# Fitting a minibinder to a bacterial methylated-DNA--protein-cysteine methyltransferase

How does a small protein grip a surface where long, positively charged side chains stand among small nonpolar groups and exposed backbone? Water already serves the polar groups well, so a binder has to repay them for any water it displaces. That is the problem posed by the helices and loops of our target, a bacterial methylated-DNA--protein-cysteine methyltransferase.

The target sequence is: MIRYKTFTSPLGTMLAAANEHGLTRVDFIDSKYMRPVDPDWQEDTKHPSLVACEKQLAEYFEGERAVFDLPLNPRGTPFQKRIWEEISGVAYGETIIYSELARRAGSPGSSRAAGAATGRNPIAIIVPCHRIVGADGSLTGYAGGLPRKTRLLELEGVLQGSLV

We begin with this 81-residue minibinder: MKELFSKTITEKQYDKLLEELQEKYIDANEDAVSAENGIEIFAPQVLVDGIYYIFRFEQKIGSKEGILTVFETEDEEDLYF

Modelled complex:
């Protein structure tokens, strides 16, 4: 049984979903890969993991949290899960490039595959795919949109905010 | 899961196919399912009238060609191997 809730954030409305083992989805409701809520999902605004997710994300947006303590259970292939695990190891305020992500995941030379897996990250922010950038410093892509990726990196002190 | 066809195509032909799928379908993003031993496998998928179509492109790193195999399935579990 998948339980979900929606909640506001400074970057827009988010949805979090969980099963009995942990969070399965955290995303912006207008994100590129966001599918309609499955009719079999049940809204549960008091589910402990969903409440904790909302609270910890609120702390993150206020600059009060750099590390999340939430149970995660994302669905994916073994390769995708390795990529997401390596992404989770990129510290707050730091970035790595896609070729280094591929190398850390045991697939040196597979930066295209690493980029594709990064884009399929089902747990936005908590698995910090916004910290993966192009070798030329470009942000390349983000499922929630490049303006959001920019804001997340600015929050973490990686990018300096626009003067305009 | 049922194979519809398989054929060798160039990476440029695959990129064009992916672009066309992305123009038409919200789910049709490049979906890397494996990257082992210098071989990358991408499997973008689309859902049309309750049927998933999986466009599996298998390519050796550095090659300009790969094998496109197209499958259909009604079983969502076939998307996660």
């Amino acid at each position: 049984m998948i339980r979900y809730k929606t909640f506001t954030s400074p970057l827009g409305t988010m949805l979090a979903a969980a099963n009995e083992h942990g969070l399965t989805r955290v995303d912006f409701i207008d994100s590129k890969y966001m599918r309609p809520v499955d009719p079999d999902w049940q809204e549960d605004t008091k589910h402990p993991s969903l409440v904790a997710c909302e609270k910890q994300l609120a702390e993150y947006f206020e600059g009060e949290r750099a590390v999340f303590d939430l149970p995660l259970n994302p669905r994916g292939t073994p390769f995708q899960k390795r990529i997401w695990e390596e992404i989770s190891g990129v510290a707050y305020g730091e970035t790595i490039i896609y070729s280094e992500l591929a190398r850390r995941a045991g697939s040196p030379g597979s930066s295209r595959a690493a980029g594709a897996a990064t884009g399929r990250n089902p747990i936005a922010i908590i698995v910090p795919c916004h910290r993966i950038v192009g070798a030329d410093g470009s942000l390349t892509g983000y499922a929630g949109g490049l303006p959001r990726k920019t804001r997340l990196l600015e929050l973490e002190g990686v990018l300096q905010g626009s003067l305009v | 899961m049922k194979e519809l066809f398989s054929k060798t195509i160039t990476e440029k032909q695959y990129d064009k196919l992916l672009e066309e799928l992305q123009e038409k379908y919200i789910d049709a993003n490049e979906d890397a399912v494996s990257a082992e031993n210098g071989i990358e496998i991408f499997a973008p998928q689309v859902l049309v009238d309750g049927i998933y179509y999986i466009f599996r492109f298998e390519q050796k790193i550095g090659s300009k060609e790969g094998i496109l195999t197209v499958f259909e399935t009604e079983d969502e579990e076939d998307l996660y191997f």

All structures and binding effects here are computed predictions, with no experimental measurement behind them. Each trial mutates the best design so far, which we call the reference, and is compared with it.

## Trial 1: N29F/E77D

For the N29F/E77D variant, binding to the target probably improves. In a binder loop, Asn29 hydrogen-bonds to target Lys32 and rests against target Tyr33. Phe29 instead lies against target Arg120 and makes a backbone hydrogen bond to it. In another binder loop, shortening Glu77 to aspartate loses a salt bridge to target Arg75.

An aromatic ring suits arginine's flat, charged end and may explain the gain, though neither mutation is tested alone. Both are carried forward in the new reference.

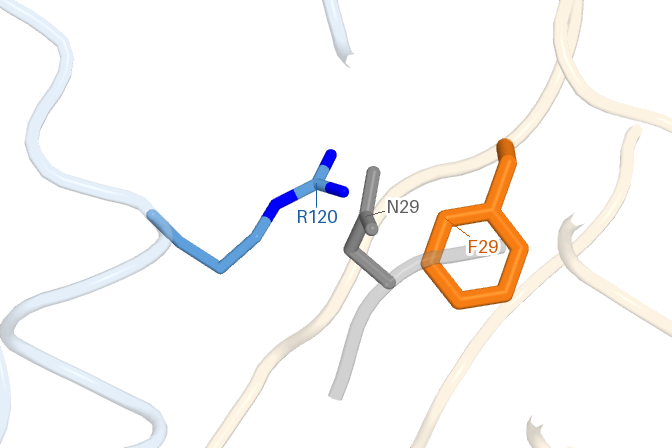
N29F beside target Arg120, with the old binder laid onto the new pose, the old side chain gray, the new one orange and the target blue. These views use one predicted model apiece and draw its polar contacts as dashes; a bond that most other predictions lack is treated as absent in the text.

## Trial 2: A28M/A35D

Note that A28M/A35D is expected to weaken the complex greatly. The binder's loop residue Ala28 only grazes target Arg35, while its Ala35, on strand 2, sits against target Phe79 and makes a backbone hydrogen bond to target Ser107. The variant cannot be placed reliably. A carboxylate may be costly beside that aromatic ring, but the larger methionine could also interfere. We keep the reference.

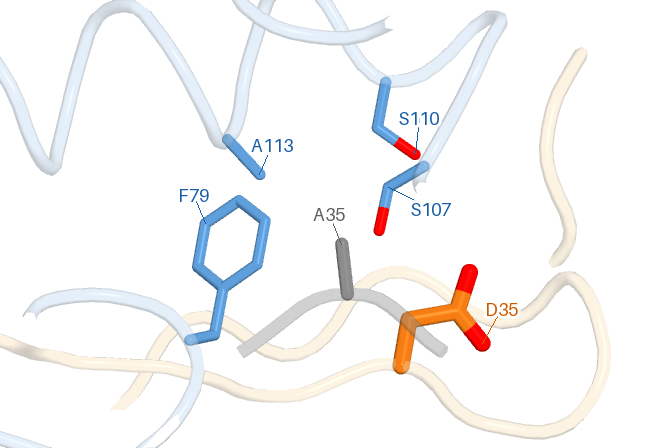
A35D, with the variant laid onto the earlier design's pose, near target Phe79, Ser107, Ser110 and Ala113.

## Trial 3: E76Q/F81Y

Should E76Q/F81Y be made, recognition of the target is predicted to deteriorate. In the binder's tail, Glu76 forms a salt bridge with target Arg75, and Phe81 leans on target Thr77. Neutral Gln76 hardly reaches that arginine, and Tyr81 only brushes target Thr77 and Pro78. Lost charge pairing and looser packing may both contribute, and neither mutation is kept.

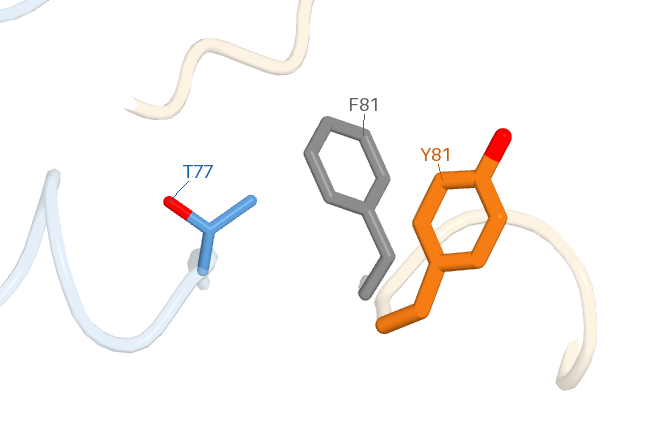
F81Y beside target Thr77.

## Trial 4: E36Q/E40P

Applied to the reference, E36Q/E40P is predicted to disfavor binding strongly. Binder Glu36, on strand 2, pairs with target Arg82. Binder Glu40, on strand 3, fits against target Ser110 and Ala113 and hydrogen-bonds to the latter's backbone. No dependable arrangement emerges for the variant, which we discard. Both charges are gone, and proline, lacking a backbone NH, may also distort the strand.

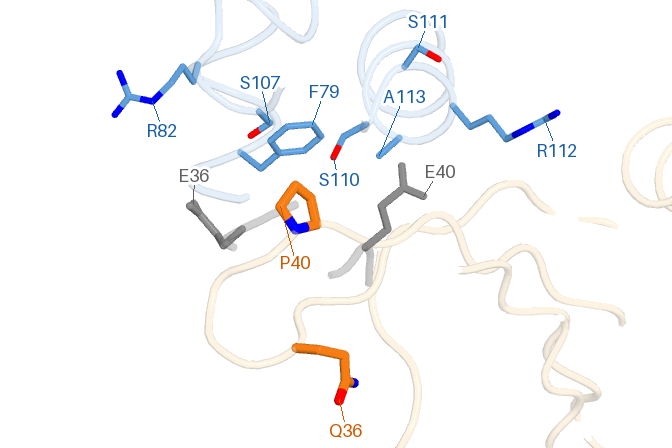
E40P and E36Q among target residues including Arg82, Ser110 and Ala113.

## Trial 5: V33L/Q59D

For the V33L/Q59D variant, predicted binding deteriorates. Binder Val33, on strand 2, nestles among target Phe79, Gln80, Ala113, Ala116 and Ala117. Leucine keeps the backbone hydrogen bond to target Thr77 but rests only on that residue, suggesting a poorer fit. On binder strand 4, Asp59 loses the hydrogen bond that Gln59 makes to target Arg112, and binder Phe42 also slips off target Ala116. Either mutation could be responsible, and the reference stands.

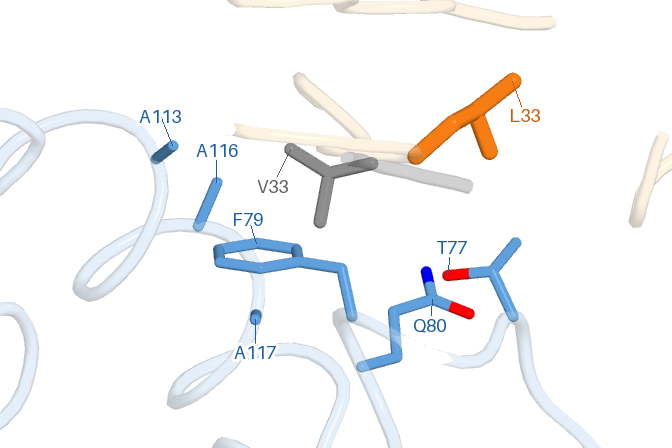
V33L with target Thr77, Phe79, Gln80, Ala113, Ala116 and Ala117.

## Trial 6: E40S/Y80H

We expect E40S/Y80H to weaken the complex considerably. Binder Ser40 merely skims target Ser110 and Ala113, apparently too short to make glutamate's hydrogen bond. In the binder's tail, Tyr80 covers target Arg75 and Gly76, whereas His80 finds no lasting partner. The links from binder Gln59 to target Arg112 and from binder Glu76 to target Arg75 also vanish. The damage spans separate patches, and both mutations are dropped.

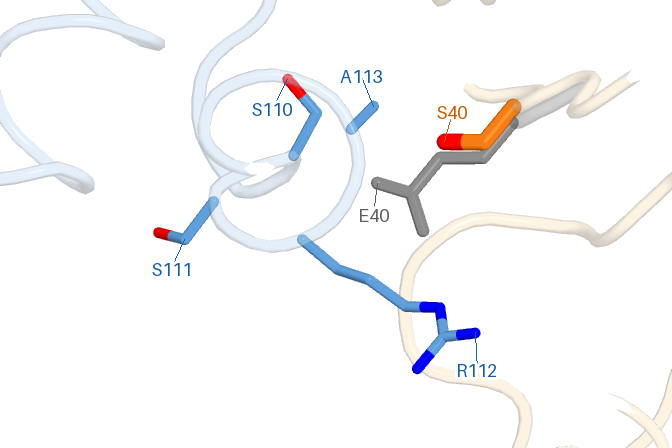
E40S beside target Ser110, Ser111, Arg112 and Ala113.

## Trial 7: F42R/E76S

If we make F42R/E76S, recognition is predicted to deteriorate sharply. Binder Phe42, on strand 3, lies across target Arg112, Ala113 and Ala116. With no trustworthy model of the new complex, we can only infer that arginine brings an unwelcome positive charge to this patch. Binder Ser76 also lacks the charge to pair with target Arg75. The reference is unchanged.

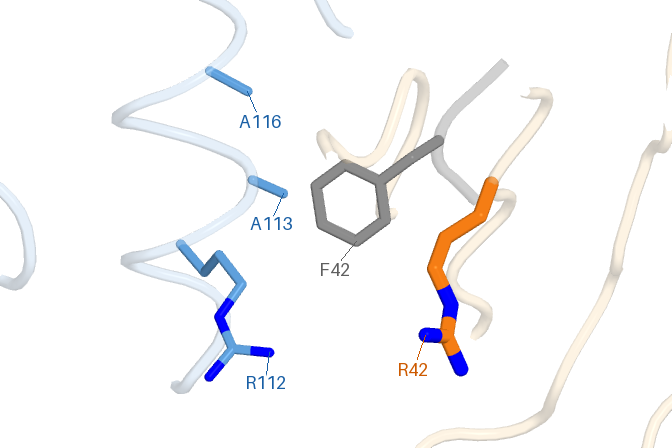
F42R with target Arg112, Ala113 and Ala116.

## Trial 8: V33L/F42Y

Applied to the reference, V33L/F42Y is computed to be roughly binding-neutral. Binder Leu33 again retreats to target Thr77. Binder Tyr42 stays against target Arg112 and Ala113, leaves Ala116, and hydrogen-bonds to the Ala113 backbone, while binder Glu40 loses its hold on that alanine.

Elsewhere, binder Asp27, Glu30 and Asp31 gain polar contacts with target Arg35, Arg112 and Gln80, respectively. Gains may offset losses, so we cannot call either mutation neutral by itself. Neither is adopted.

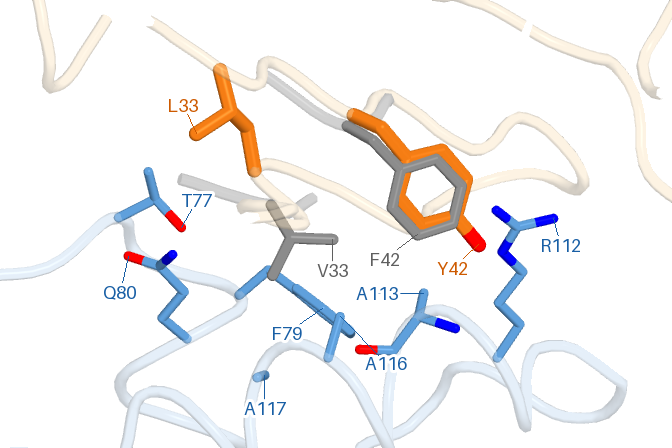
V33L and F42Y among target residues including Thr77, Phe79, Arg112 and Ala113.

## Trial 9: D27S/E36Q

For the D27S/E36Q variant, binding probably stays about the same. In the binder loop, Ser27 touches target Pro36 just as aspartate does. Binder Gln36 gives up the salt bridge to target Arg82, which suggests that this pair is dispensable unless the serine compensates. We stay with the reference.

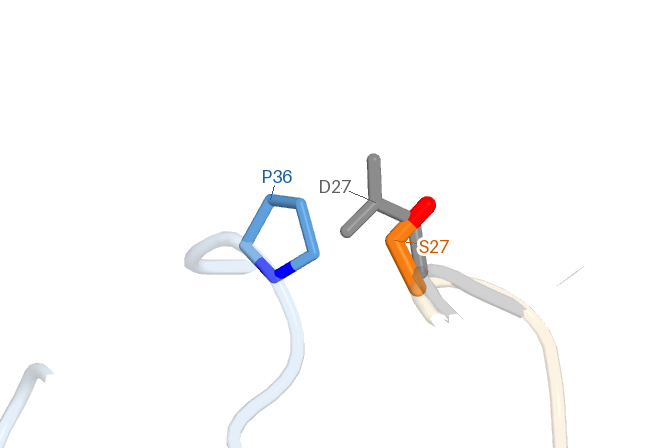
D27S beside target Pro36.

## Trial 10: Q22D/E40K

Note that Q22D/E40K is expected to weaken the complex severely. Gln22, on binder helix 1, has only glancing contact with target Lys32 and Tyr33. At binder position 40, lysine replaces a hydrogen-bond acceptor with a positive charge near target Arg112. Repulsion is plausible, but the variant's placement is too uncertain to show it. Neither mutation is retained.

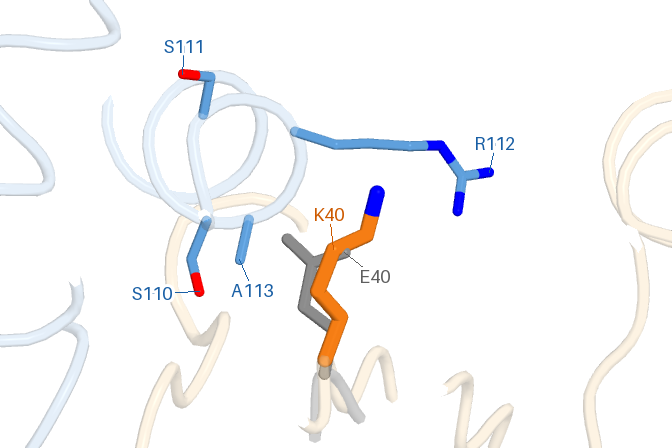
E40K, with the variant laid onto the earlier design's pose, near target Ser110, Ser111, Arg112 and Ala113.

## Trial 11: E11H/E36S

Should E11H/E36S be made, modelled recognition deteriorates. On binder helix 1, His11 still lies against target Arg112, but a hydrogen bond replaces glutamate's salt bridge. Binder Ser36 lets go of target Arg82, while binder Gln59 and Phe81 lose contacts with target Arg112 and Thr77, respectively. Given trial 9, the changes around Arg112 seem the likelier cause. We keep the reference.

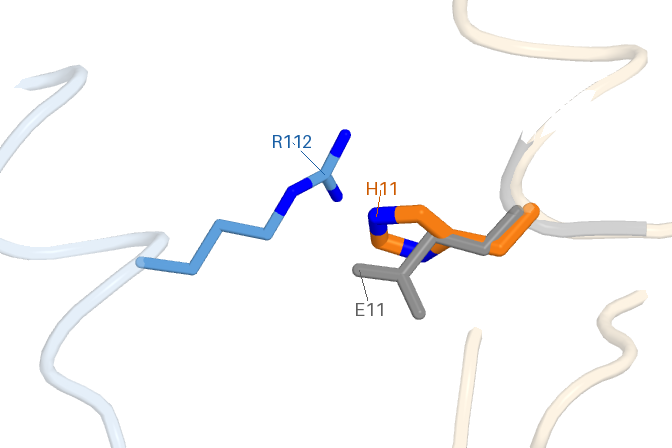
E11H beside target Arg112.

## Trial 12: V33G/F81N

Applied to the reference, V33G/F81N heavily disfavors predicted binding. Binder Gly33 preserves the backbone hydrogen bond to target Thr77 but has no side chain to fill valine's space. Binder Asn81 loses phenylalanine's contact with the same threonine. Among other shifts, binder Ala32 settles against target Phe79 and Ala113, apparently without making up for the missing nonpolar surface. The variant is set aside.

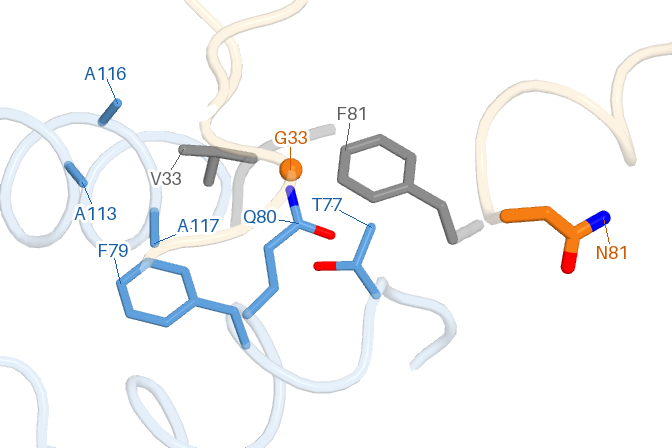
V33G and F81N with target Thr77, Phe79, Gln80, Ala113, Ala116 and Ala117.

## Trial 13: Q22A/E36Q

For the Q22A/E36Q variant, binding probably deteriorates. Binder Ala22 loses a faint contact with target Lys32 and Tyr33, and binder Gln36 again releases target Arg82. Because E36Q is tolerated in trial 9, suspicion falls on Q22A or the combination, though the contacts do not explain the difference well. The reference stands.

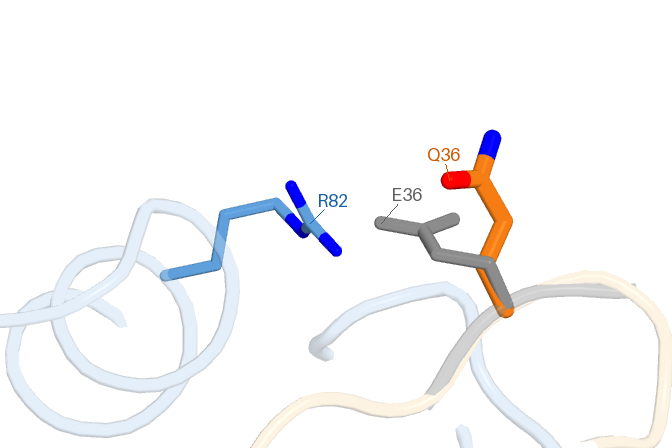
E36Q beside target Arg82.

## Trial 14: E76K/Y80K

We expect E76K/Y80K to weaken the complex. Neither lysine in the binder's tail holds on to the target, so the salt bridge to target Arg75 and the aromatic cover over Arg75 and Gly76 both go. Positive charges presumably suit this neighborhood poorly. Binder Glu40 gains a hydrogen bond to the backbone of target Arg112, seemingly too little to compensate, and we drop the pair.

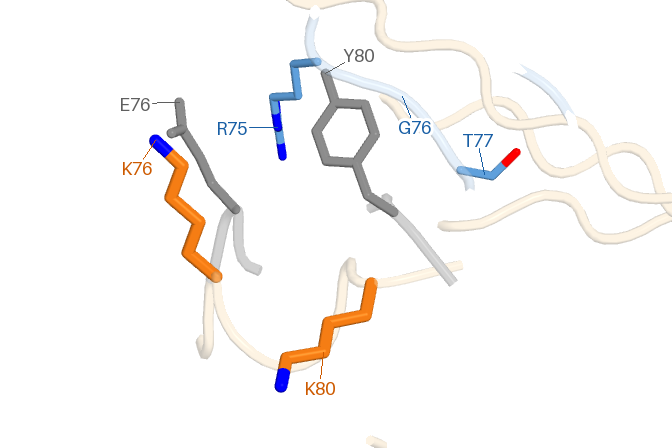
Y80K and E76K near target Arg75, Gly76 and Thr77.

## Trial 15: A28S/D31Q

If we make A28S/D31Q, recognition is predicted to improve. Binder Ser28 grazes target Arg35, as alanine does. On binder strand 2, Gln31 keeps aspartate's backbone hydrogen bond to target Gln80 and its contact with target Arg120. The local contacts therefore do not explain the gain.

Farther away, binder Gln22 and Ile26 close onto target Tyr33, and binder Glu40 adds a hydrogen bond to the backbone of target Arg112. Binder Val33 and Glu36 lose target Ala117 and Arg82, respectively. The interface may be settling differently as a whole. Both mutations are carried forward in the new reference.

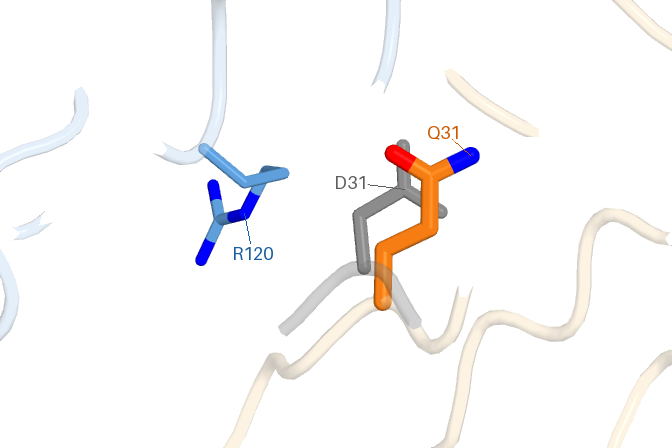
D31Q beside target Arg120.

## Trial 16: S28V/S34K

Applied to this reference, S28V/S34K is predicted to disfavor binding strongly. Before and after, binder position 28 scarcely meets target Arg35, and position 34, on strand 2, only brushes target Phe79 and Ala113. Binder Ile26 leaves target Tyr33, and binder Glu40 loses its bond to target Arg112. Adding lysine near a positive surface may hurt, but the contacts hardly account for so large a drop. Neither mutation is kept.

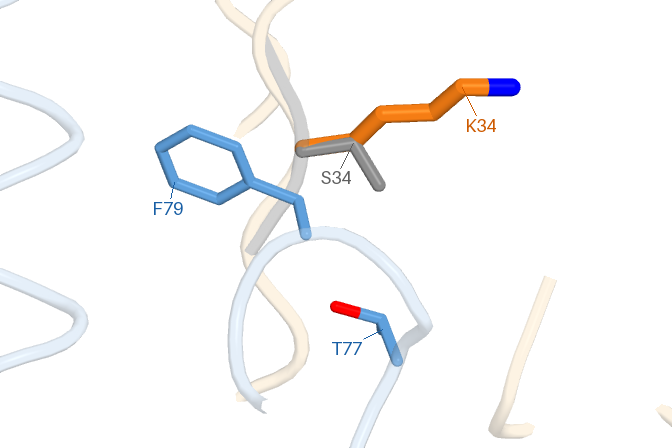
S34K near target Thr77 and Phe79.

## Trial 17: E40S/F42W

For the E40S/F42W variant, predicted binding deteriorates greatly. Binder Trp42 covers target Arg112, Ala113 and Ala116 as phenylalanine does, but binder Ser40 loses all of glutamate's steady contacts. Binder Gln22 and Ile26 also leave target Tyr33, although some contacts return elsewhere. The echo of trial 6 points toward E40S without clearing tryptophan. The reference is unchanged.

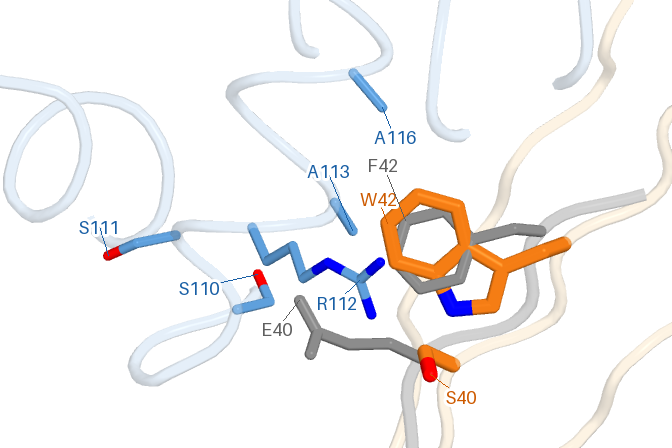
F42W and E40S with target Ser110, Ser111, Arg112, Ala113 and Ala116.

## Trial 18: E30H/F42L

Note that E30H/F42L is expected to weaken the complex greatly. On binder strand 2, His30 loses glutamate's salt bridge to target Arg35. Binder Leu42 only skims target Arg112 and Ala116, suggesting that it cannot replace a broad, flat ring. Binder Ile26, Asp27 and Gln59 lose contacts too. Both mutations may contribute, and neither is adopted.

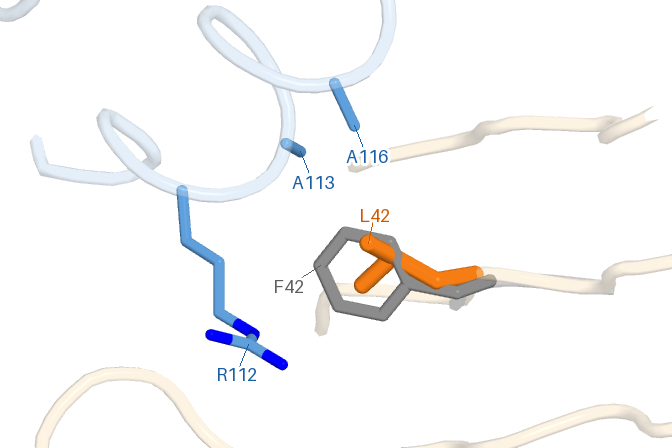
F42L with target Arg112, Ala113 and Ala116.

## The resulting design

The best design overall comes from trial 15 and carries A28S/N29F/D31Q/E77D. It is predicted to bind far better than the starting design, and its interface is modelled with confidence.

Its sequence is: MKELFSKTITEKQYDKLLEELQEKYIDSFEQAVSAENGIEIFAPQVLVDGIYYIFRFEQKIGSKEGILTVFETEDEDDLYF

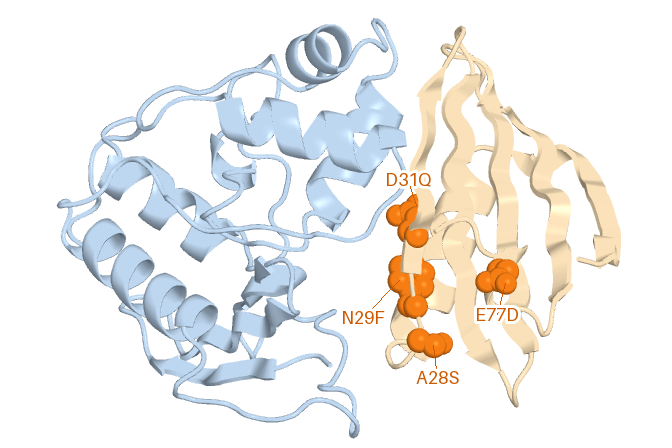
The whole final complex, with the target pale blue, the binder pale orange and the side chains that differ from the start as orange spheres.

## What this target wants from a binder

Because the mutations come in pairs, our lessons about single positions are inferences. At the center, the predictions favor a compact, branched valine at binder position 33, against target Phe79, Ala113 and Ala116. They favor glutamate at 40, long enough to accept hydrogen bonds from the target backbone at Arg112 and Ala113, and an aromatic ring at 42, where phenylalanine serves and tyrosine is tolerated in one pairing. Backbone hydrogen bonds from binder positions 31, 33 and 35 hold strand 2 to the target.

Around that center, the predictions favor acidic residues at binder positions 11 and 30, facing target Arg112 and Arg35, and a tail that keeps Glu76, Tyr80 and Phe81. They also favor Phe29 and Gln31 against target Arg120, in the company of binder Asp77 and Ser28. Not every salt bridge appears necessary, since those from binder positions 36 and 77 disappear in improved designs.

The changes to avoid, on these predictions, are serine, proline or lysine at binder position 40, glycine at 33, a nonaromatic residue at 42, a carboxylate at 35, and added positive charge facing this arginine-rich surface.